# Substitutions at a nanobody–nicotinamidase interface

A tryptophan, lying next to a proline in a loop, is the most distinctive residue of this site on the nicotinamidase of an unclassified *Phytomonas*. Further loops and helices complete the surface presented to the binder, a nanobody.

Target sequence, possibly a single domain: METINPKTDALLVVDVQNDFALPTGALYVPHSEALIPKINQLLSQHTFRICVGTQDWHPNNHSSFKTYGGPWPVHCIRGTHGAALHADLNEAYLQAIIRKGTLAELESYSAFFDTNGGATGLEGLLCSLGVRRVVVCGIALDYCVFETVKSAVSCGFEVLVLEDLCQALSDESGGKAMEEMRAAGVKVLLSSELCSPKKDDKGQFNV

Starting nanobody: QVQLQESGGGLVQPGGSLRLSCAASGTTFSESDMGWYRQAPGKERELVASIFPTGYTLYAESVEGRFTISRDNVKNTLYLQMNSLKPEDTAMYYCRDFNTNSWGQGTQVTVSS

Computed backbone of the complex, before any changes:
């Protein structure tokens, strides 16, 4: 059991966007839509210092697209339905949104940094709020979640990953991602292994 | 500096096989997304296959089932196994490190009856 510290723990909800989570999405990750009710339940059951959503937010000429020589179909074009957070994700719980991959020449699988080391601002946001530990869920376990987790470790955060609230593109690369995260000191847990601290007589969390 | 050196190209008959290698130096290879591109005469350079640090691979439709990308993070080497080669696979093949946007010099593959 891991007790959530509402003063120092943040939740990162990675890339729960229409292009990844709808069967009609341009880069649909099979079974990822089933995460959304579970993520909503997590959000309602625990108090974090901050809950942050992330979005791929590409210009229409992004270098990652096949039409511009990259490996991916066109997806998550900024301001379009495909880039929007899935409508069933309860955004009322998200205090901040970090948009990434916004420059045509640079990919940013990590929510913290682009491939050139340029910061998204997420590290600064979390540090300014006194965050010491991040809890990570979302899409895809073997891509954006993986790179976000690696960046979080390199920034000095303690990291928890909720394996039942992540979806991989494949079982093999998902398994390798999990092995590498554990080797880096990341705790891999089920969401059912989280608990909230008790409140004192004034209704404040006892942490 | 990042250096990428391809090898293993050559002349082969239709239906044959080749294995390309790309030796990498001056980079953190195990952390990089890597890919193979090809360029036929008079055509634009196109992505053939890519492989991510987690081992996830993507293939162009024209080569899926015939080509296999792989990597050896101990030897810092990227591979492309090309089976059931066709004349339309004739091209200069390039290795790319996506993280540094570095390219190799290329190796020629010619498939001719």
């Amino acid at each position: 059991m891991e007790t959530i510290n509402p003063k120092t723990d943040a939740l990162l909800v990675v890339d729960v966007q229409n292009d990844f989570a709808l069967p009609t999405g341009a880069l649909y990750v099979p079974h990822s839509e089933a995460l959304i009710p579970k993520i909503n339940q997590l959000l309602s059951q625990h108090t974090f210092r901050i809950c942050v959503g992330t979005q791929d937010w590409h210009p229409n000429n992004h270098s990652s697209f096949k039409t511009y020589g990259g490996p991916w179909p066109v997806h998550c074009i900024r301001g379009t339905h495909g880039a929007a957070l899935h409508a069933d994700l309860n955004e009322a719980y998200l205090q901040a949104i970090i948009r990434k991959g916004t420059l045509a020449e640079l990919e940013s699988y990590s929510a913290f940094f682009d491939t050139n080391g340029g910061a998204t601002g997420l590290e600064g946001l979390l540090c300014s709020l006194g965050v010491r530990r991040v809890v990570v869920c979302g899409i895809a376990l073997d891509y954006c979640v993986f790179e976000t987790v690696k960046s979080a470790v390199s920034c000095g955060f303690e990291v928890l990953v909720l394996e039942d609230l992540c979806q991989a593109l494949s079982d093999e690369s998902g398994g390798k991602a999990m092995e590498e995260m554990r080797a880096a000191g990341v705790k891999v847990l089920l969401s059912s292994e989280l608990c909230s601290p008790k409140k004192d007589d004034k209704g404040q969390f006892n942490v | 500096q990042v250096q990428l050196q391809e090898s293993g190209g050559g002349l082969v008959q239709p239906g044959g096989s080749l294995r390309l290698s790309c030796a990498a130096s001056g980079t953190t290879f195990s952390e990089s997304d890597m890919g193979w591109y090809r360029q036929a005469p008079g055509k634009e350079r196109e992505l053939v296959a890519s492989i991510f640090p987690t081992g996830y691979t993507l293939y162009a439709e024209s080569v899926e089932g015939r080509f296999t990308i792989s990597r050896d993070n101990v030897k810092n080497t990227l591979y492309l196994q090309m089976n059931s080669l066709k004349p339309e696979d004739t091209a200069m093949y390039y290795c790319r490190d996506f993280n540094t946007n570095s390219w190799g010099q290329g190796t020629q593959v010619t498939v001719s009856s």

All structures and binding outcomes are computed, with no affinity measurements behind them. Numbering runs sequentially along each chain rather than following an antibody scheme. Each candidate carries substitutions in the nanobody and is compared with the parent, the best design so far.

## 1. T54V+L58I

For T54V+L58I, both in CDR2, the predicted call is enhanced binding. Valine gives up threonine's hydrogen bond to the target's D142 backbone but still packs against D142, F146, S173 and A177, and adds K176. I58 keeps the target's W72 while losing P71, and the binder's D33 gains a hydrogen bond to Y143. A nonpolar side chain may suit the surface around F146, although neither substitution can be credited alone. This candidate becomes the parent.

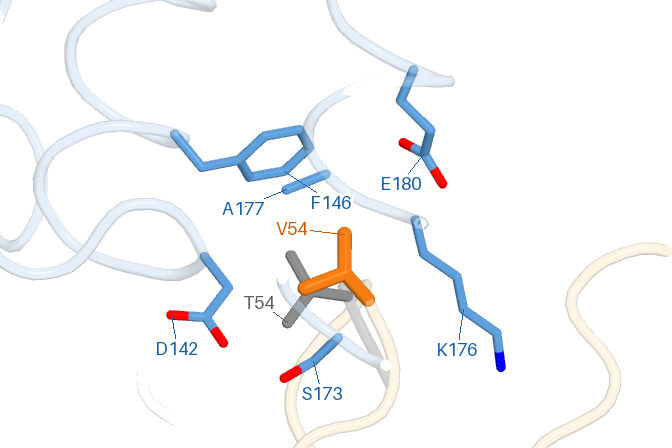
T54V, with the old side chain gray, the new one orange, and target residues including D142, F146 and A177 blue. The close-ups each come from a single predicted structure, whose polar contacts are dashed; some don't hold up in repeat predictions, and the text doesn't count them.

## 2. G55Y

Following G55Y in CDR2, predicted affinity decreases sharply. Glycine only grazes the target's S173, whereas tyrosine packs against K176. Meanwhile, the binder's D33 stops packing on Y143 and its F52 leaves L169, suggesting that the loop accommodates a side chain here poorly.

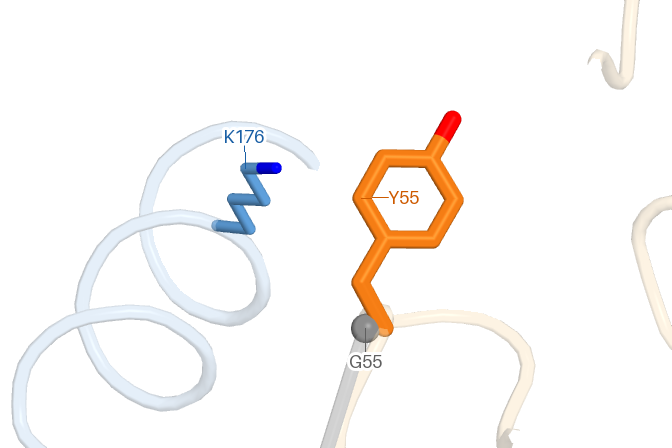
G55Y beside target K176.

## 3. R96Q

R96Q, in CDR3, leaves modelled binding greatly weakened. Arginine makes only marginal contact with the target's G69, yet glutamine yields no reliable bound arrangement. So faint a contact does not explain the loss.

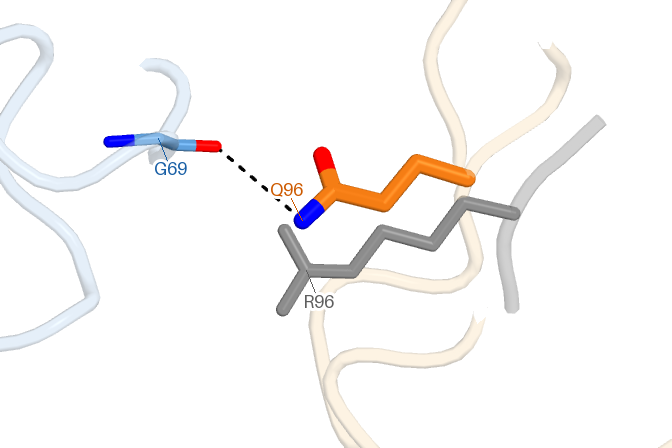
R96Q near target G69.

## 4. D33I

With D33I in CDR1, affinity is expected to fall steeply. Aspartate packs against and hydrogen-bonds to the target's Y143; with isoleucine, the complex cannot be modelled confidently. A small polar group may be needed beside this tyrosine.

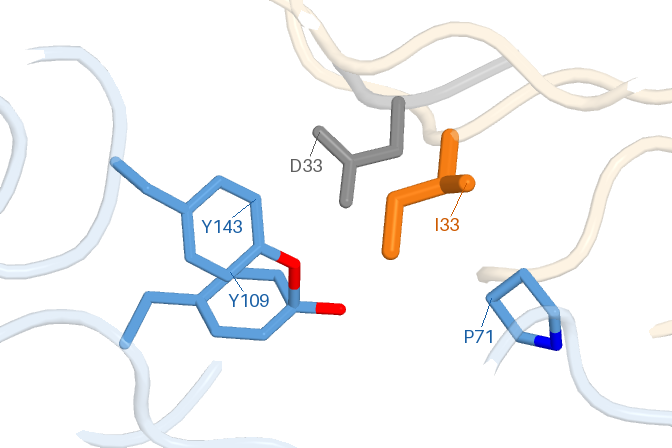
D33I with target P71, Y109 and Y143.

## 5. V54K

The prediction for V54K is much reduced binding. Lysine forms a salt bridge with the target's E180 and retains F146, S173 and A177, but loses D142 and K176. Contacts also shift elsewhere, with the binder's Y56 leaving S170. The ion pair apparently cannot replace the fit of a compact side chain.

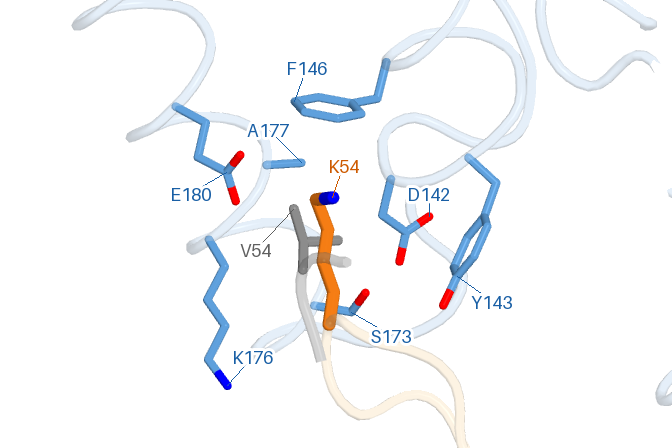
V54K among target D142, F146, K176 and E180.

## 6. F98L

After F98L in CDR3, computed affinity increases. Both side chains rest on the target's P71, so the differences lie elsewhere. The binder's D33 now hydrogen-bonds to Y109, and its F52 exchanges W72 and L169 for Y109 and D142. The smaller leucine may let the nanobody settle toward Y109. F98L is carried forward.

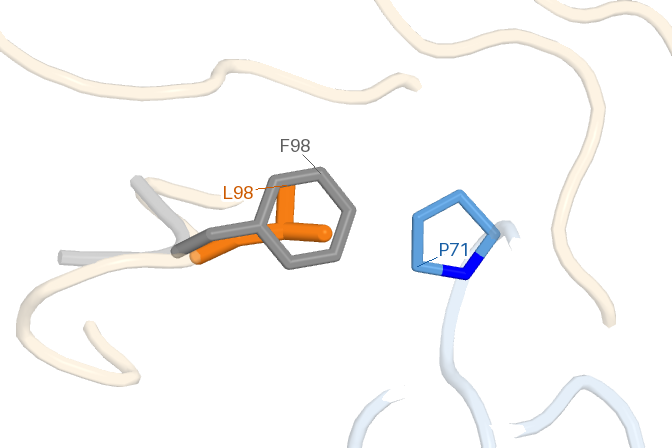
F98L against target P71.

## 7. D33W

D33W is predicted to bind far more weakly than the parent. Aspartate hydrogen-bonds to the target's Y109, whereas tryptophan gives no dependable model of the complex. As with isoleucine, a bulkier, more hydrophobic residue seems ill-suited here.

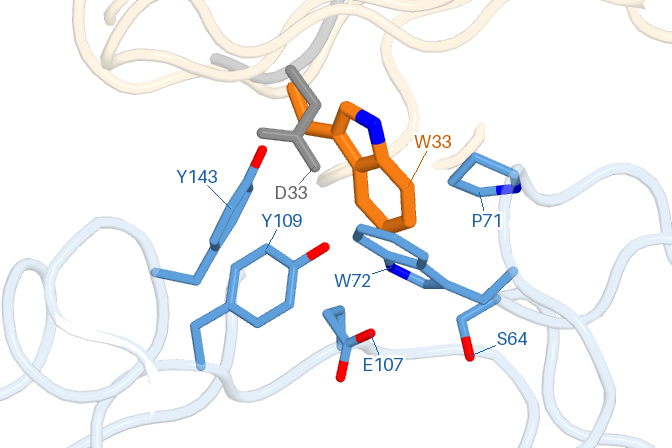
D33W with target W72, Y109 and Y143.

## 8. F52W

Given F52W in CDR2, affinity is expected to drop substantially. Phenylalanine lies against the target's Y109, D142, Y143 and E147; tryptophan trades Y109 and E147 for W72 and L169. The binder's Y56 loses W72 and its I58 loses P71, so the larger ring probably displaces its neighbors.

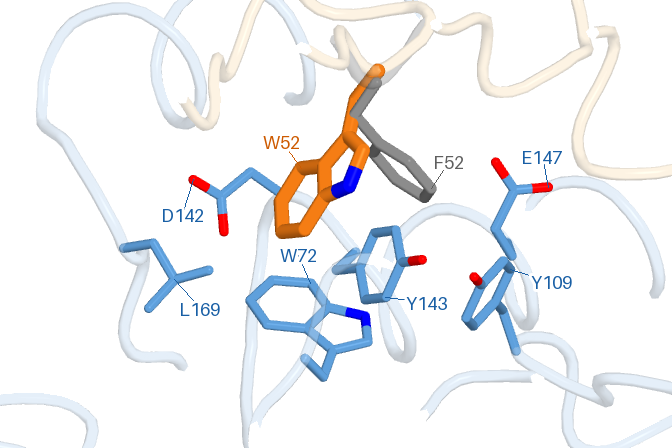
F52W among target W72, Y109, Y143 and L169.

## 9. E31Y+F52Y

For E31Y+F52Y, the predicted call is reduced binding. Position 31, in CDR1, merely brushes the target's K150 before and after. Y52 adds a hydrogen bond to E147, but both it and the binder's V54 lose contact with D142. The cost cannot be assigned to either substitution alone.

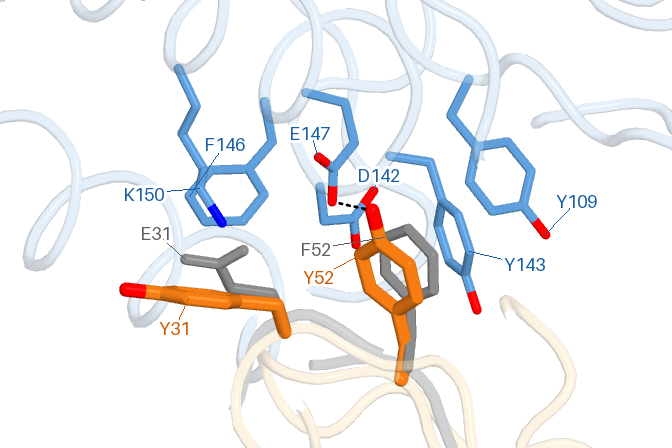
F52Y and E31Y with target D142, E147 and K150.

## 10. P53N

Following P53N in CDR2, modelled affinity decreases greatly. Asparagine hydrogen-bonds to the target's E147, which proline scarcely reaches. However, the binder's D33 and F52 both lose Y109, and F52 shifts toward P71 and W72. Proline's rigidity may be what holds the loop in register.

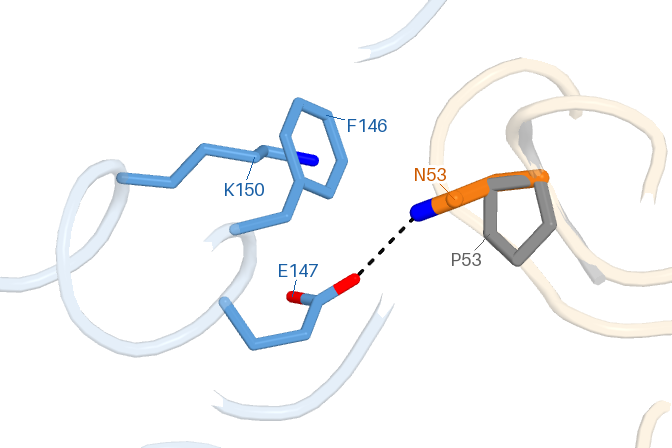
P53N near target F146, E147 and K150.

## 11. G55S

G55S weakens predicted binding relative to the parent. Serine gains a hydrogen bond to the target's K176, while the binder's F52 moves from Y109, D142 and E147 toward W72. Together with G55Y, this suggests that the loop needs glycine's backbone freedom.

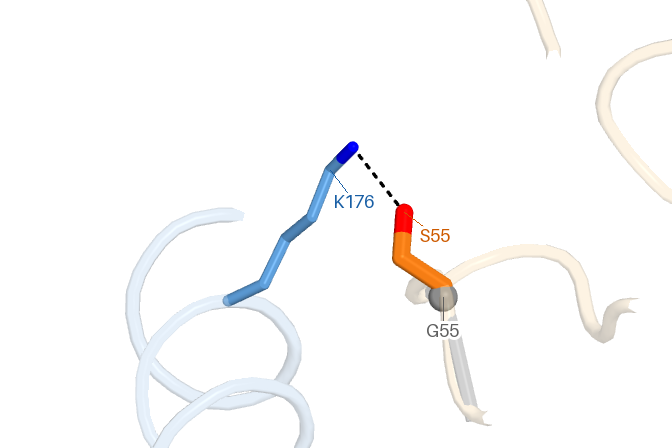
G55S beside target K176.

## 12. N99Y

With N99Y in CDR3, affinity is expected to rise. Asparagine packs only against the target's T115, whereas tyrosine also reaches Y109. This aromatic packing plausibly outweighs the loss of the binder's D33 hydrogen bond to Y109 and its F52 contact with D142. The candidate becomes the parent.

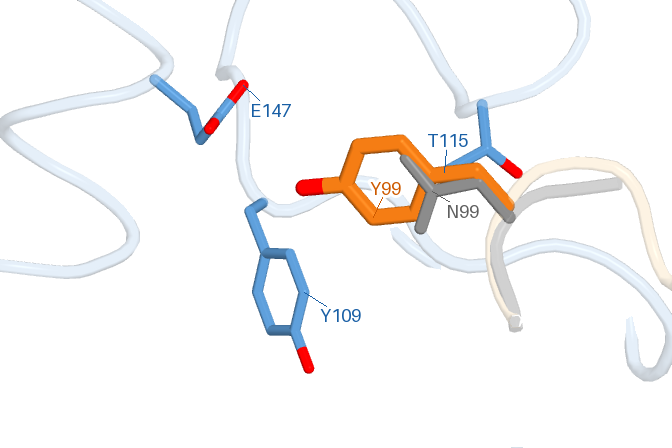
N99Y with target Y109, T115 and E147.

## 13. E31R+Y56F

The prediction for E31R+Y56F is severely reduced binding. R31 finds no lasting partner on the target, losing even the faint contact with K150. In CDR2, F56 retains the target's W72 and L169 but loses Y143 and S170, and the binder's Y99 leaves Y109. Either the charge reversal or the missing hydroxyl could be responsible.

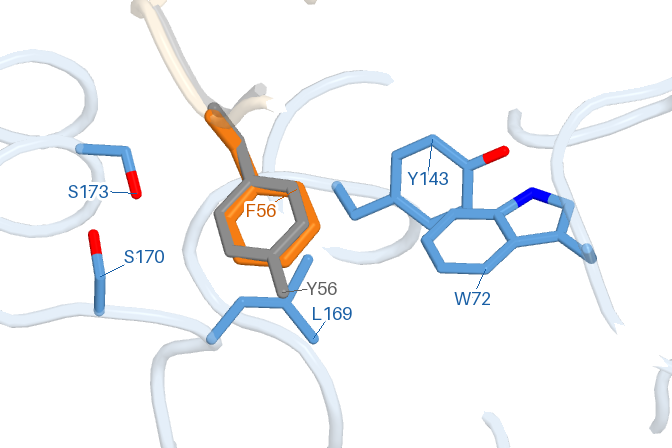
Y56F among target W72, Y143, L169 and S170.

## 14. I58F

After I58F, computed affinity decreases steeply. Isoleucine sits against the target's P71 and W72, while phenylalanine keeps P71 but exchanges W72 for K66. The binder's Y56 loses Y143 and its L98 loses P71, suggesting that the ring fits this patch poorly.

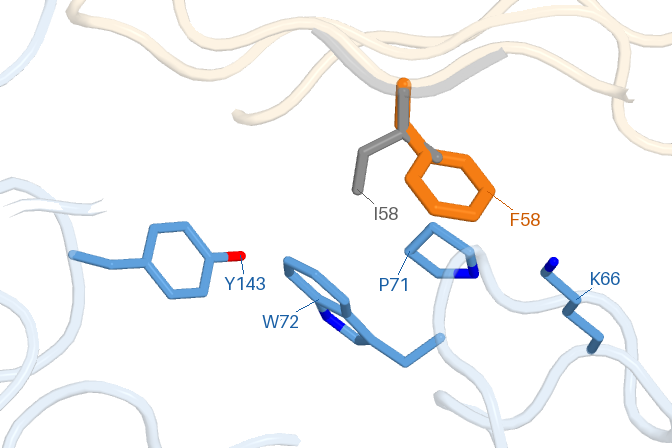
I58F with target K66, P71 and W72.

## 15. F52Y+Y99H

F52Y+Y99H leaves modelled binding much weaker than the parent's. Y52 again hydrogen-bonds to the target's E147, and the binder's V54 again loses D142. H99 retains T115 but not Y109. That loss is consistent with the benefit of N99Y, although the two substitutions are not separated.

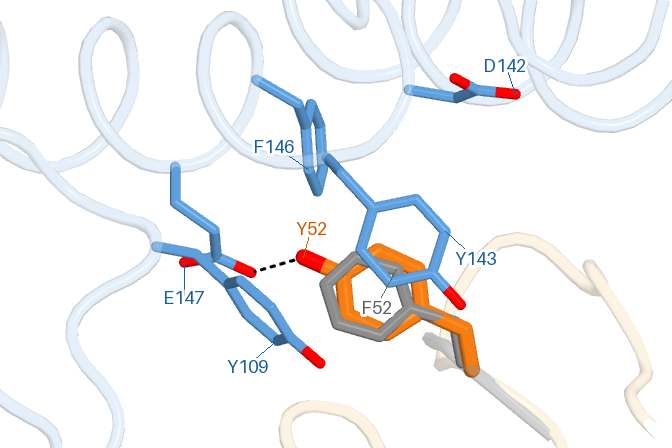
F52Y among target Y109, Y143 and E147.

## 16. I58E

Given I58E, affinity is expected to fall sharply. Isoleucine packs on the target's P71 and W72, but with glutamate no credible complex emerges. A carboxylate is probably costly to bury against these nonpolar rings.

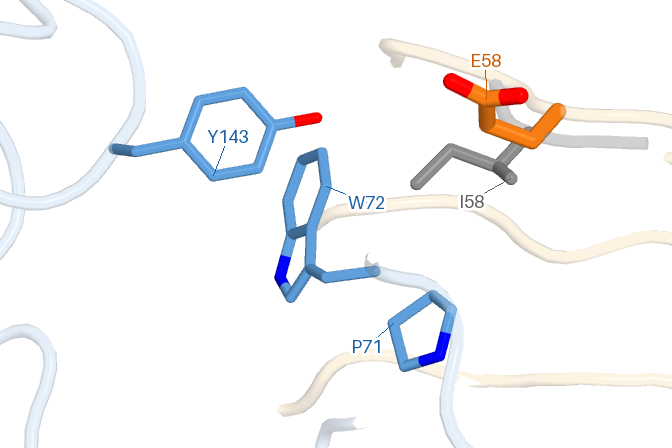
I58E with target P71, W72 and Y143.

## 17. S50Q+V54Y

For S50Q+V54Y, both in CDR2, the predicted call is greatly reduced binding. In the parent, S50 grazes the target's P71, and V54 fits against D142, F146, K176 and A177. The candidate cannot be placed confidently on the target. Either enlarged side chain could cause crowding.

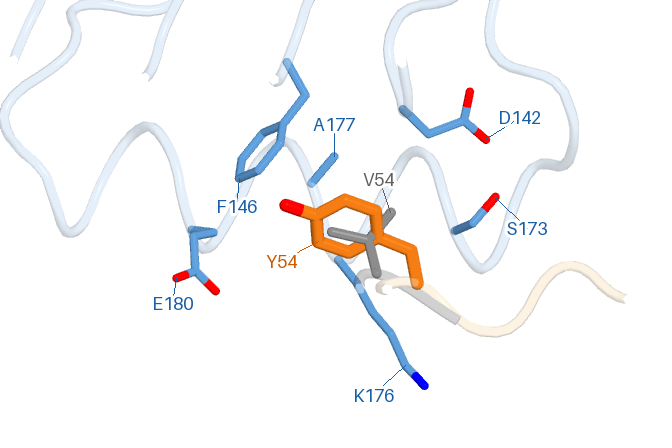
V54Y among target D142, F146, K176 and A177.

## 18. E31Y

Following E31Y alone, predicted affinity decreases greatly. Tyrosine, like glutamate, hardly reaches the target's K150, yet the binder's F52 shifts from Y109 and E147 to W72 and L169, and its Y56 loses Y143. Lost attraction to K150 may contribute, but the local contact explains little.

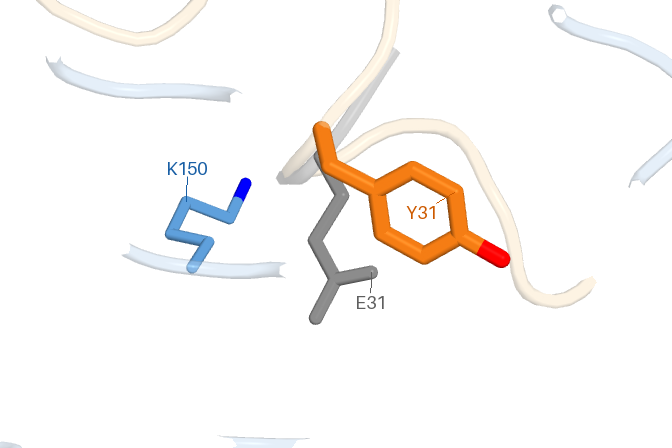
E31Y near target K150.

## What the predictions favor

The best design is candidate 12, which carries T54V+L58I+F98L+N99Y. It has a confidently modelled interface and is predicted to bind far better than the starting nanobody.

Final sequence: QVQLQESGGGLVQPGGSLRLSCAASGTTFSESDMGWYRQAPGKERELVASIFPVGYTIYAESVEGRFTISRDNVKNTLYLQMNSLKPEDTAMYYCRDLYTNSWGQGTQVTVSS

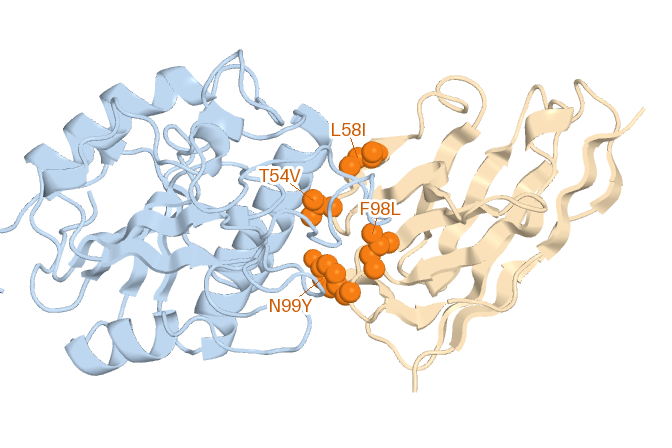
The final complex, with the target pale blue, the binder pale orange and the substituted side chains as orange spheres.

The predictions favor aliphatic side chains around the target's P71 and W72, supplied by the binder's I58, L98 and framework L47. Beside them, the binder's R96 and framework Y37 hydrogen-bond to the G69 backbone. The surface around the target's F146 and A177 appears to suit a compact residue such as valine at binder position 54.

The target's Y109 and Y143 are best met by aromatic rings of moderate size. The binder's F52 contacts both, Y56 spans Y143, W72, L169 and S170, and Y99 covers Y109 and T115.

The binder's E31, D33, P53, G55 and R96 are best retained, even where their contacts look minor. The predictions disfavor tryptophan at 52, lysine at 54, and phenylalanine or glutamate at 58. New polar bonds to the target's E147, K176 or E180 accompany weaker predicted binding in every candidate that gains one, so they appear a poor exchange for established packing.